The target is a protein from Chromatiaceae annotated as required for attachment to host cells; the sequence below may be one domain of it. The binder is a 77-residue miniprotein. Everything here, structures and binding outcomes alike, was computed, and nothing was measured.

Target sequence: MKTWMLVASDARARLFEVANRNAPLNEVLDLVNPENRLQGKDLKTDKPGRAFDSLGGQRHATQTPVDPKEQSSIRFARRVVDELESGLHEHRFEALNVVASPHFLGLLRERMSDALGRAVKKEVTKDLTREDAAALKAHVAQLF

Starting binder: DEDGEPPLRYEEYEDGDIPPIFVVRNRHPGVQRILEKQRRAIDLLSGEEIIALFRELRKNPFKSDEILEKYLEKLEQ

Predicted structure:
Amino acid sequence: MKTWMLVASDARARLFEVANRNAPLNEVLDLVNPENRLQGKDLKTDKPGRAFDSLGGQRHATQTPVDPKEQSSIRFARRVVDELESGLHEHRFEALNVVASPHFLGLLRERMSDALGRAVKKEVTKDLTREDAAALKAHVAQLF
Amino acid sequence: DEDGEPPLRYEEYEDGDIPPIFVVRNRHPGVQRILEKQRRAIDLLSGEEIIALFRELRKNPFKSDEILEKYLEKLEQ
Repeated sequence: MKTWMLVASDARARLFEVANRNAPLNEVLDLVNPENRLQGKDLKTDKPGRAFDSLGGQRHATQTPVDPKEQSSIRFARRVVDELESGLHEHRFEALNVVASPHFLGLLRERMSDALGRAVKKEVTKDLTREDAAALKAHVAQLF
Repeated sequence: DEDGEPPLRYEEYEDGDIPPIFVVRNRHPGVQRILEKQRRAIDLLSGEEIIALFRELRKNPFKSDEILEKYLEKLEQ
């Protein structure tokens, strides 16, 4: 069974072919969302009046649009799913294992076709996008 | 290889003023060292630096190792 593994967060997604337990991970695709880094890199904390931290007085009346960071994450999730759907349609894999941060996993799931959703065999809620190949292989071998 | 095909293909998905999403397609099995440099650069660079890096990589797909090393050397100062 051809198996792909996705390791993702709202800033980065890495796709691997998994040939067998003894083979090196073969990274086939890397997706990068710099927009999420622009906001995160410049932020320590939002200004005090931004949310309820300072009790700005009006909570629901002043917050209408979706958070720009969330919009960035949704756009990135859609791009990642597009690549997965293409791979599935082209028969590049039959099974998908997903390792992703909890929120981003939800964004991915919301956008998957029924067929792609059924191809997902395991989900692990961890952000491992920053691991080098050796560390990542050790994590993945334990999980799968 | 004497083919002239670059080992990695860098694609950019941009819509208006929204910062791009980059997609890197691995075309050769022998690129692991380059991919590890790329991973380290992405981990350490700001979003603006990542955009500059990937646009340079896209324009110079045969020089990816050199370009990545240049960016990583700046980070070690």

The site centers on the target strand Asn26 to Val32. Around it sit a helix starting near Pro34, a second helix carrying Arg75, Phe76, Arg79 and Glu83, the strand residues Arg12 and Arg14, and a loop from Thr129 to Asp132. It is rich in arginine. In the starting model, the binder's strand 2 (Ile21 to Asn26) paired with the target strand through backbone hydrogen bonds, while its helices 1 and 2 covered the rest. Each round below edited the best design so far, called the parent.

### Round 1: strand 2 and helix 2

F22I/N26F/I50L -> predicted affinity loss, a plain one, so the parent stayed. Binder Phe22 touched the target's Pro34, and Ile22 still did. Asn26 had used its side chain to hydrogen-bond the backbone of target Glu27; Phe26 lost that bond and spread over Glu27, Val28 and Leu29 instead. Leu50 had weaker contact with the target's Arg37 than Ile50 and none with Pro34. A likely reason is the lost polar bond at 26 together with the poorer fit at 50, but the edits were not separated.

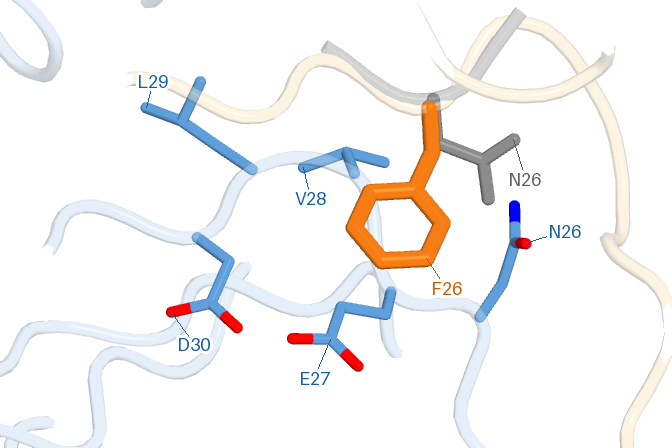
Close-up of N26F near target Asn26, Glu27, Val28, Leu29 and Asp30, with the old side chain gray, the new one orange and the target's residues blue. Throughout, dashed lines are the polar contacts of just the one model drawn; a bond that most other predictions lack is treated as absent in the text.

### Round 2: strand 2 and helix 1

Here is the call for F22D/N26M/R39T: predicted binding was far down, and the parent stayed. The model did not settle on a trustworthy pose, so there are no new contacts to read. In the parent, Phe22 sat against Pro34, Asn26 bonded to Glu27's backbone, and Arg39 lay against target Arg14 and Asp132 while its side chain bonded to Arg130's backbone. The edits put a charge in a greasy spot and removed two polar side chains, which may be why the pose was lost.

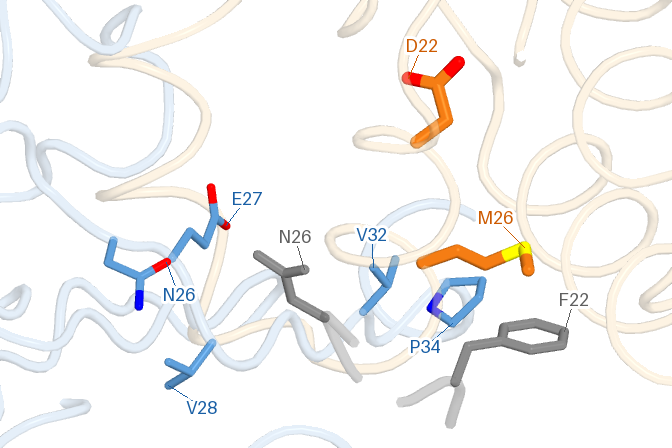
Close-up of N26M and F22D, with the variant laid onto the earlier design's pose, near target Asn26, Glu27, Val28, Val32 and Pro34.

### Round 3: the loop before strand 2

Scored the I18N variant; the predicted verdict was beneficial, and I18N was carried into a new parent. Ile18 had rested against the target's Arg75. Asn18 kept that contact and added a hydrogen bond to Arg75. This was a single edit, so the gain belongs to it: a polar amide probably suits a charged arginine better than an aliphatic side chain does.

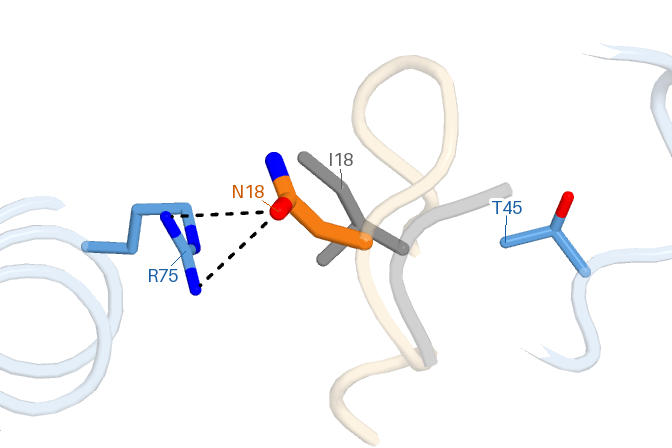
Close-up of I18N, with the old binder laid onto the new pose, near target Thr45 and Arg75.

### Round 4: the start of helix 1

Q32N -> predicted affinity parity, and the parent was kept. Gln32 had only grazed the target's Asn26 and Glu27, and the shorter Asn32 made no lasting contact at all. With so little there to lose, a flat result is unsurprising.

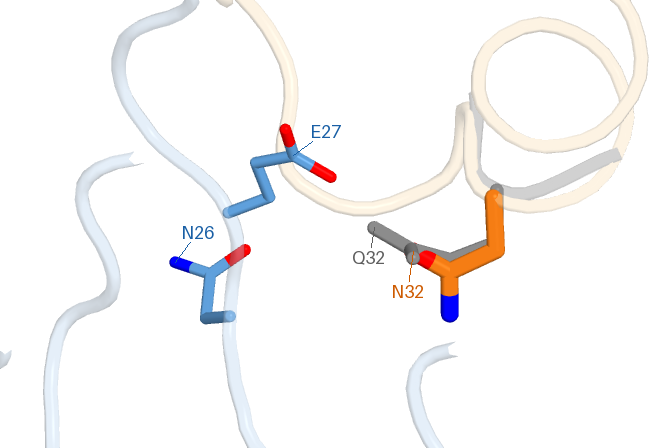
Close-up of Q32N near target Asn26 and Glu27.

### Round 5: the loop after strand 2

Here is the call for H28D: predicted binding was flat, and the parent was kept. Neither His28 nor Asp28 touched the target. Binder Leu35 lost its contact with the target's Glu27, with no visible cost in the ranking.

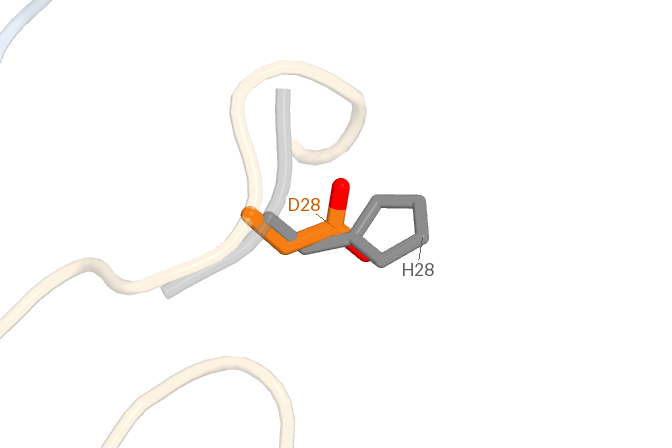
Close-up of H28D; no target residue is close enough to be drawn.

### Round 6: strand 1, helix 1 and the loop after it

Scored the E12F/E36D/D43I/S46N variant; the predicted verdict was strongly detrimental, and the parent stayed. Position 12 touched nothing before or after, and position 46 only brushed the target's Arg37 either way. Glu36 had sat against the target's Asp132, a contact the shorter Asp36 lost. Asp43 had made salt bridges with the target's Arg12 and Arg130, and Ile43 kept only nonpolar contact with Arg130. Losing a negative charge between two arginines is the likeliest reason, though four edits moved together.

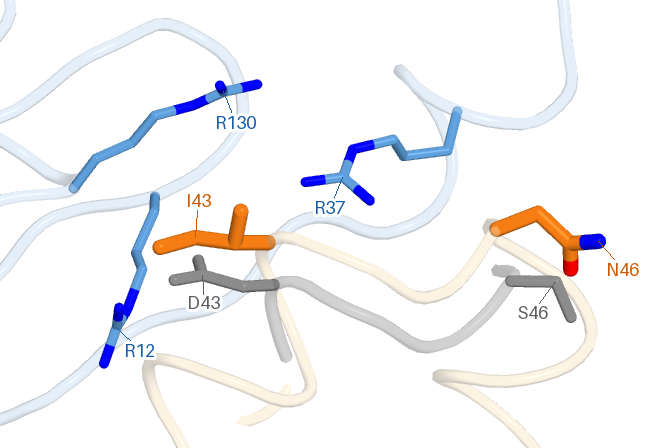
Close-up of D43I and S46N near target Arg12, Arg37 and Arg130.

### Round 7: both strands and helix 1

Y13L/F22Q/I42S -> predicted affinity loss, a large one, and the parent stayed. Again the model gave no pose worth reading. In the parent, Tyr13 lay on the target's Arg79, Phe22 on Pro34, and Ile42 on Arg12 and Val32. All three edits removed bulk or greasiness from the interface, which may have loosened it, but none can be blamed alone.

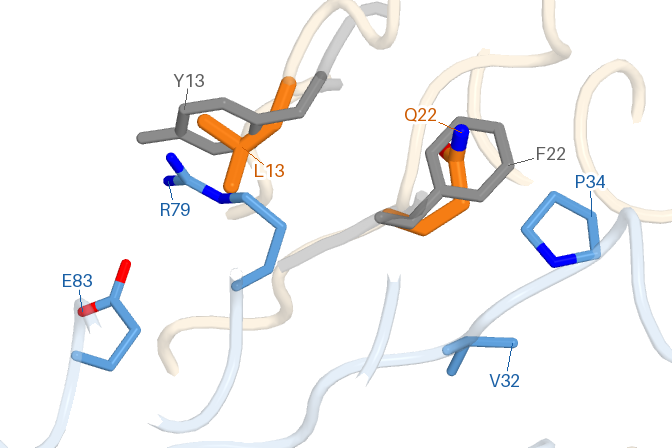
Close-up of F22Q and Y13L near target Val32, Pro34, Arg79 and Glu83.

### Round 8: the middle of helix 1

Here is the call for I42A: predicted binding was flat, and the parent was kept. Ala42 gave up Ile42's contacts with the target's Arg12 and Val32, but its backbone still hydrogen-bonded to Arg37. The missing bulk appears to have mattered little here.

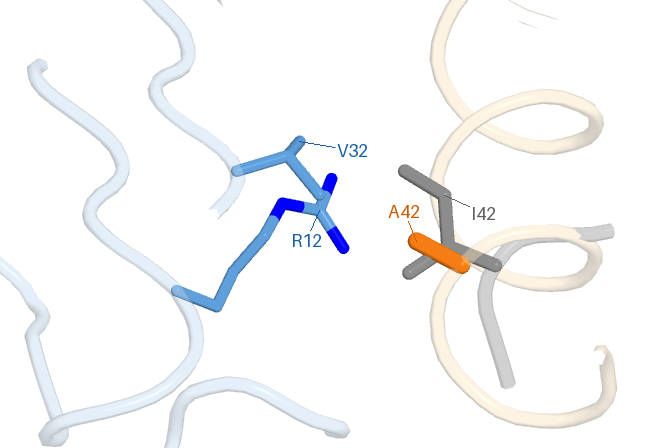
Close-up of I42A near target Arg12 and Val32.

### Round 9: the loop and helix 1

Scored the N18G/L35F/A41L/I42L variant; the predicted verdict was detrimental, and the parent stayed. Gly18 lost both the hydrogen bond and the contact with the target's Arg75. Phe35 kept Leu35's contact with Glu27 and added Asp30, Leu42 matched Ile42's contacts, and position 41 never touched the target. The lost polar group at 18 is the plainest candidate, in line with round 3, but it was not isolated.

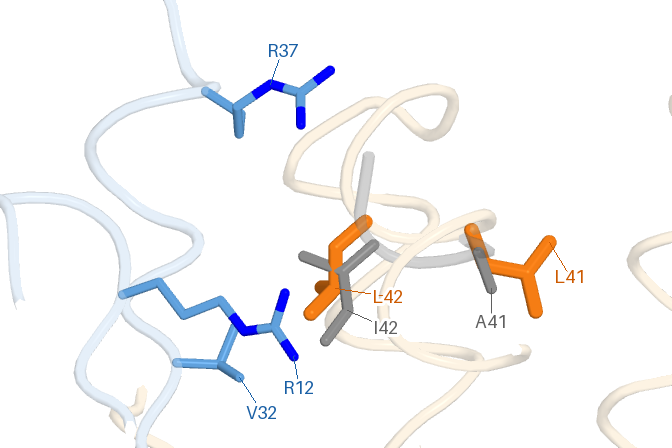
Close-up of I42L and A41L near target Arg12, Val32 and Arg37.

### Round 10: loop, strand 2 and helix 1

P19H/F22I/E36L -> predicted affinity loss, a plain one, and the parent stayed. His19 kept Pro19's contact with the target's Glu35 but lost Leu38. Ile22 held on to Phe22's contact with Pro34 and its backbone pairing with Val32. Leu36 lost Glu36's contact with Asp132. Asn18, though unedited, also lost its packing against Arg75. The contacts do not say which edit did the harm.

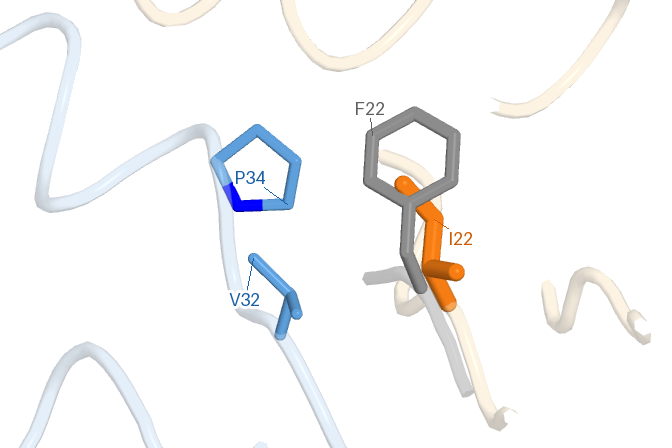
Close-up of F22I near target Val32 and Pro34.

### Round 11: strand 1, loop and helix 3

Here is the call for Y13V/L45M/K74E: predicted binding was up, and all three edits went into a new parent. Val13 still touched the target's Arg79, Met45 kept its backbone hydrogen bond to Arg37, and position 74 was clear of the target. The new feature was a salt bridge between binder Asp15, itself unedited, and target Arg75. That pairing of opposite charges may explain the gain, but which edit brought it about is unknown.

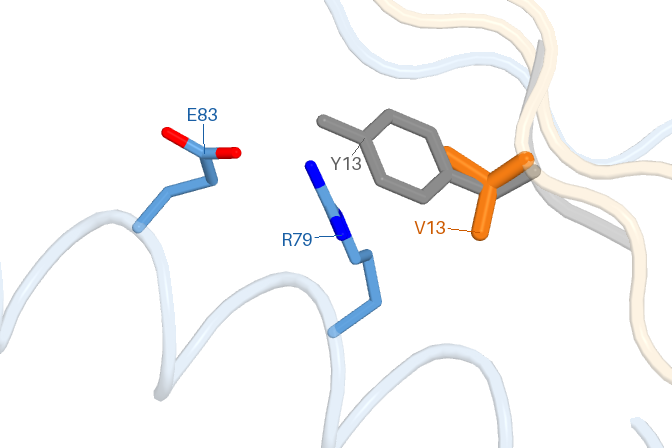
Close-up of Y13V near target Arg79 and Glu83.

### Round 12: strand 2 and helix 1

Scored the F22V/R39K/D43Y variant; the predicted verdict was strongly detrimental, and the parent stayed. No reliable pose came back. In the parent, Arg39 lay across the target's Arg14, Glu131 and Asp132 with its side chain bonded to Arg130's backbone, and Asp43 formed a salt bridge with Arg12. Tyr43 has no charge to replace that bridge, which may be part of the reason.

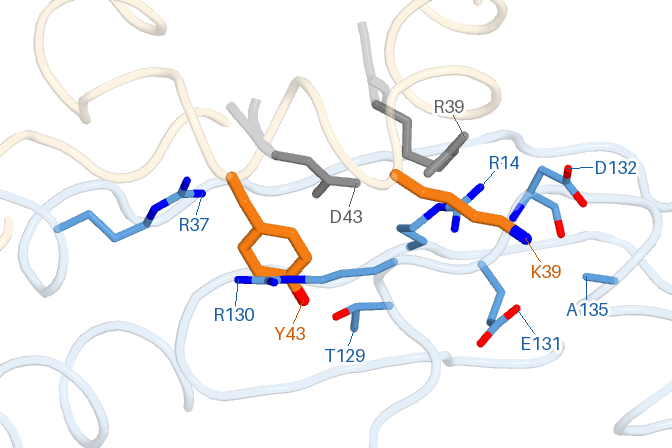
Close-up of R39K and D43Y, with the variant laid onto the earlier design's pose, near target Arg14, Arg37, Thr129, Arg130, Glu131, Asp132 and Ala135.

### Round 13: two loops and helix 1

H28D/Q32N/I42A/S46D -> predicted affinity gain, and all four edits went into a new parent. Asn32 now hydrogen-bonded to the target's Asn26 and, through its side chain, to Glu27's backbone. Asp46 moved from Gln39 to Lys41, an opposite charge. Asp28 still touched nothing, and Ala42 kept only its backbone bond to Arg37. The first three edits had each been flat alone in an earlier parent, so the gain may come from S46D or from the combination.

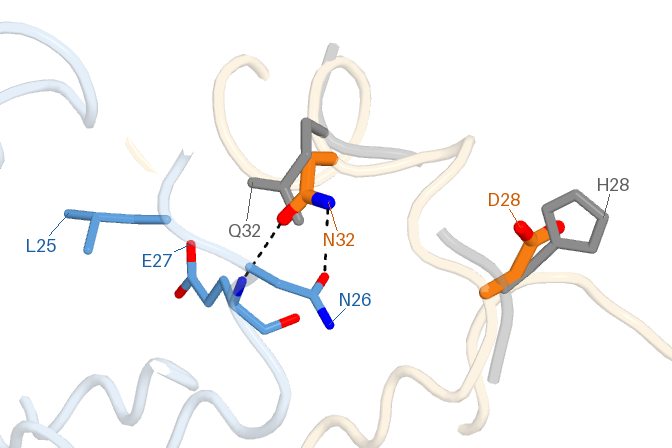
Close-up of Q32N and H28D near target Leu25, Asn26 and Glu27.

### Round 14: strand 1, loop and helix 2

Here is the call for V13G/P29F/I50P: predicted binding was far down, and the parent stayed. Gly13 and Pro50 were left with only slight contact, at Arg79 and at Pro34 and Arg37 respectively, while Phe29 still touched Asn26. Asn32 also lost its new hydrogen bonds. Proline tends to disrupt a helix, so I50P is a reasonable suspect, but not an isolated one.

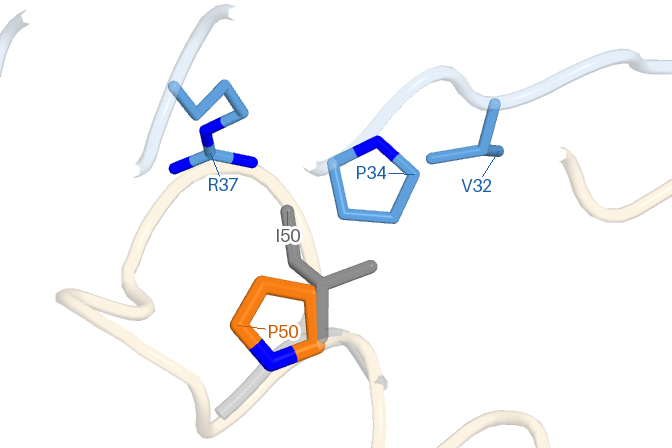
Close-up of I50P near target Val32, Pro34 and Arg37.

### Round 15: strand 1, loop and helix 2

Scored the E11M/D15Y/G47K variant; the predicted verdict was strongly detrimental, and the parent stayed. Tyr15 lost Asp15's salt bridge with the target's Arg75, and Met11 lost Glu11's slight touch on Arg79. Lys47 gained a salt bridge with Glu35, which did not make up the difference. Removing two acids beside arginines probably hurt.

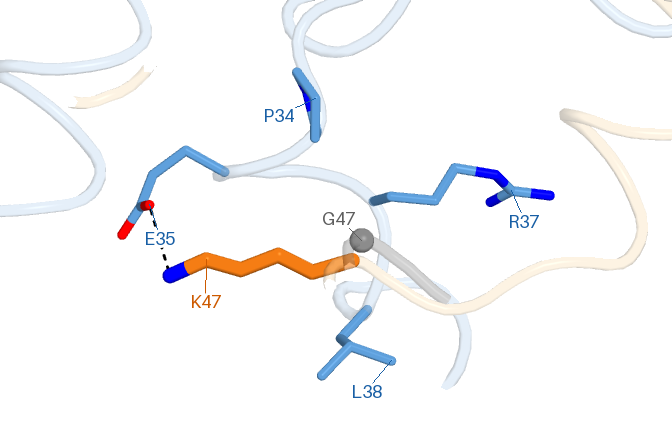
Close-up of G47K near target Pro34, Glu35, Arg37 and Leu38.

### Round 16: the middle of strand 2

V23N -> predicted affinity loss, a plain one, and the parent stayed. Asn23 kept Val23's contact with the target's Leu31 and even added a hydrogen bond to Glu83. The contacts therefore do not explain the drop; a polar side chain against a leucine may simply fit less well.

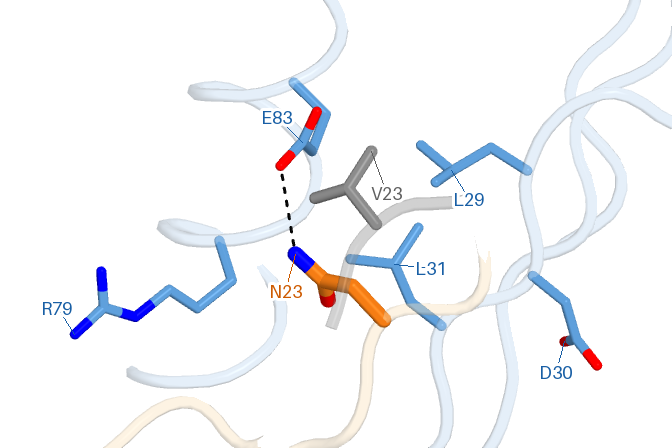
Close-up of V23N near target Leu29, Asp30, Leu31, Arg79 and Glu83.

### Round 17: loops and helix 1

Here is the call for P19K/D43F/L44M/D46E: predicted binding was down, and the parent stayed. Lys19 gained a salt bridge with the target's Glu35, and Met44 only grazed Arg37. Phe43 kept its contacts with Arg37 and Arg130 but brought no charge. Glu46 lost Asp46's contact with Lys41. Giving up an acid at 43 may have outweighed the new bridge, though the edits were not separated.

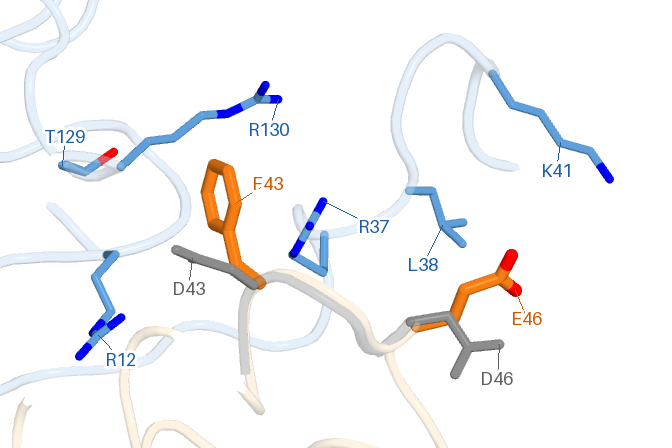
Close-up of D43F and D46E near target Arg12, Arg37, Leu38, Lys41, Thr129 and Arg130.

### The best design, and what this target wants

The best design was the one from round 13, predicted to bind far better than the start. It carries Y13V/I18N/H28D/Q32N/I42A/L45M/S46D/K74E.

Final binder: DEDGEPPLRYEEVEDGDNPPIFVVRNRDPGVNRILEKQRRAADLMDGEEIIALFRELRKNPFKSDEILEKYLEELEQ

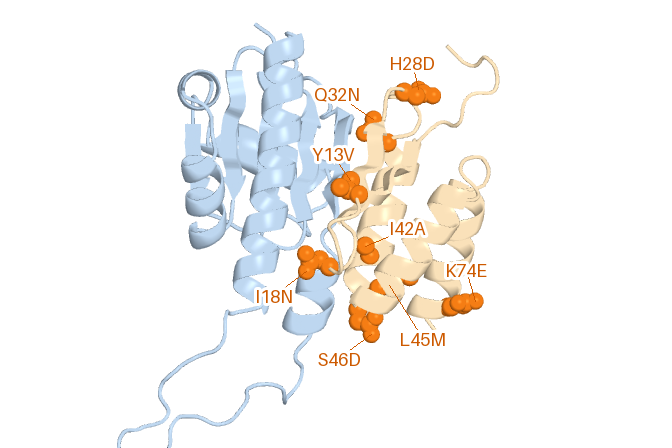
The whole final complex, target pale blue and binder pale orange, with the side chains that differ from the start as orange spheres.

The predictions favor polar or acidic side chains facing the target's arginines. Asn18 against Arg75 is the clearest case, since it was tested alone. Asp15 at Arg75 and Asp43 near Arg12 and Arg130 look worth keeping: every variant that replaced either one fell, though always alongside other edits. Asp46 near Lys41 arrived in a winning set, and Asn and Glu there appeared only in losing ones.

On strand 2, the predictions favor keeping Phe22, Val23 and Asn26. Only V23N was tested alone; replacements at 22 and 26 always lost in company, and Ile22 did so even with its contacts intact. On the helices, Glu36, Arg39 and Ile50 are best left alone on the same shared evidence, with proline at 50 a particular risk. Position 42 tolerates alanine, and position 13 accepts valine, while glycine and leucine at 13 appeared only in losing sets.

The general caution is that a new contact is no guarantee. Lys19, Lys47 and Asn23 each gained a bond to a target glutamate, and all three variants were still predicted to be worse.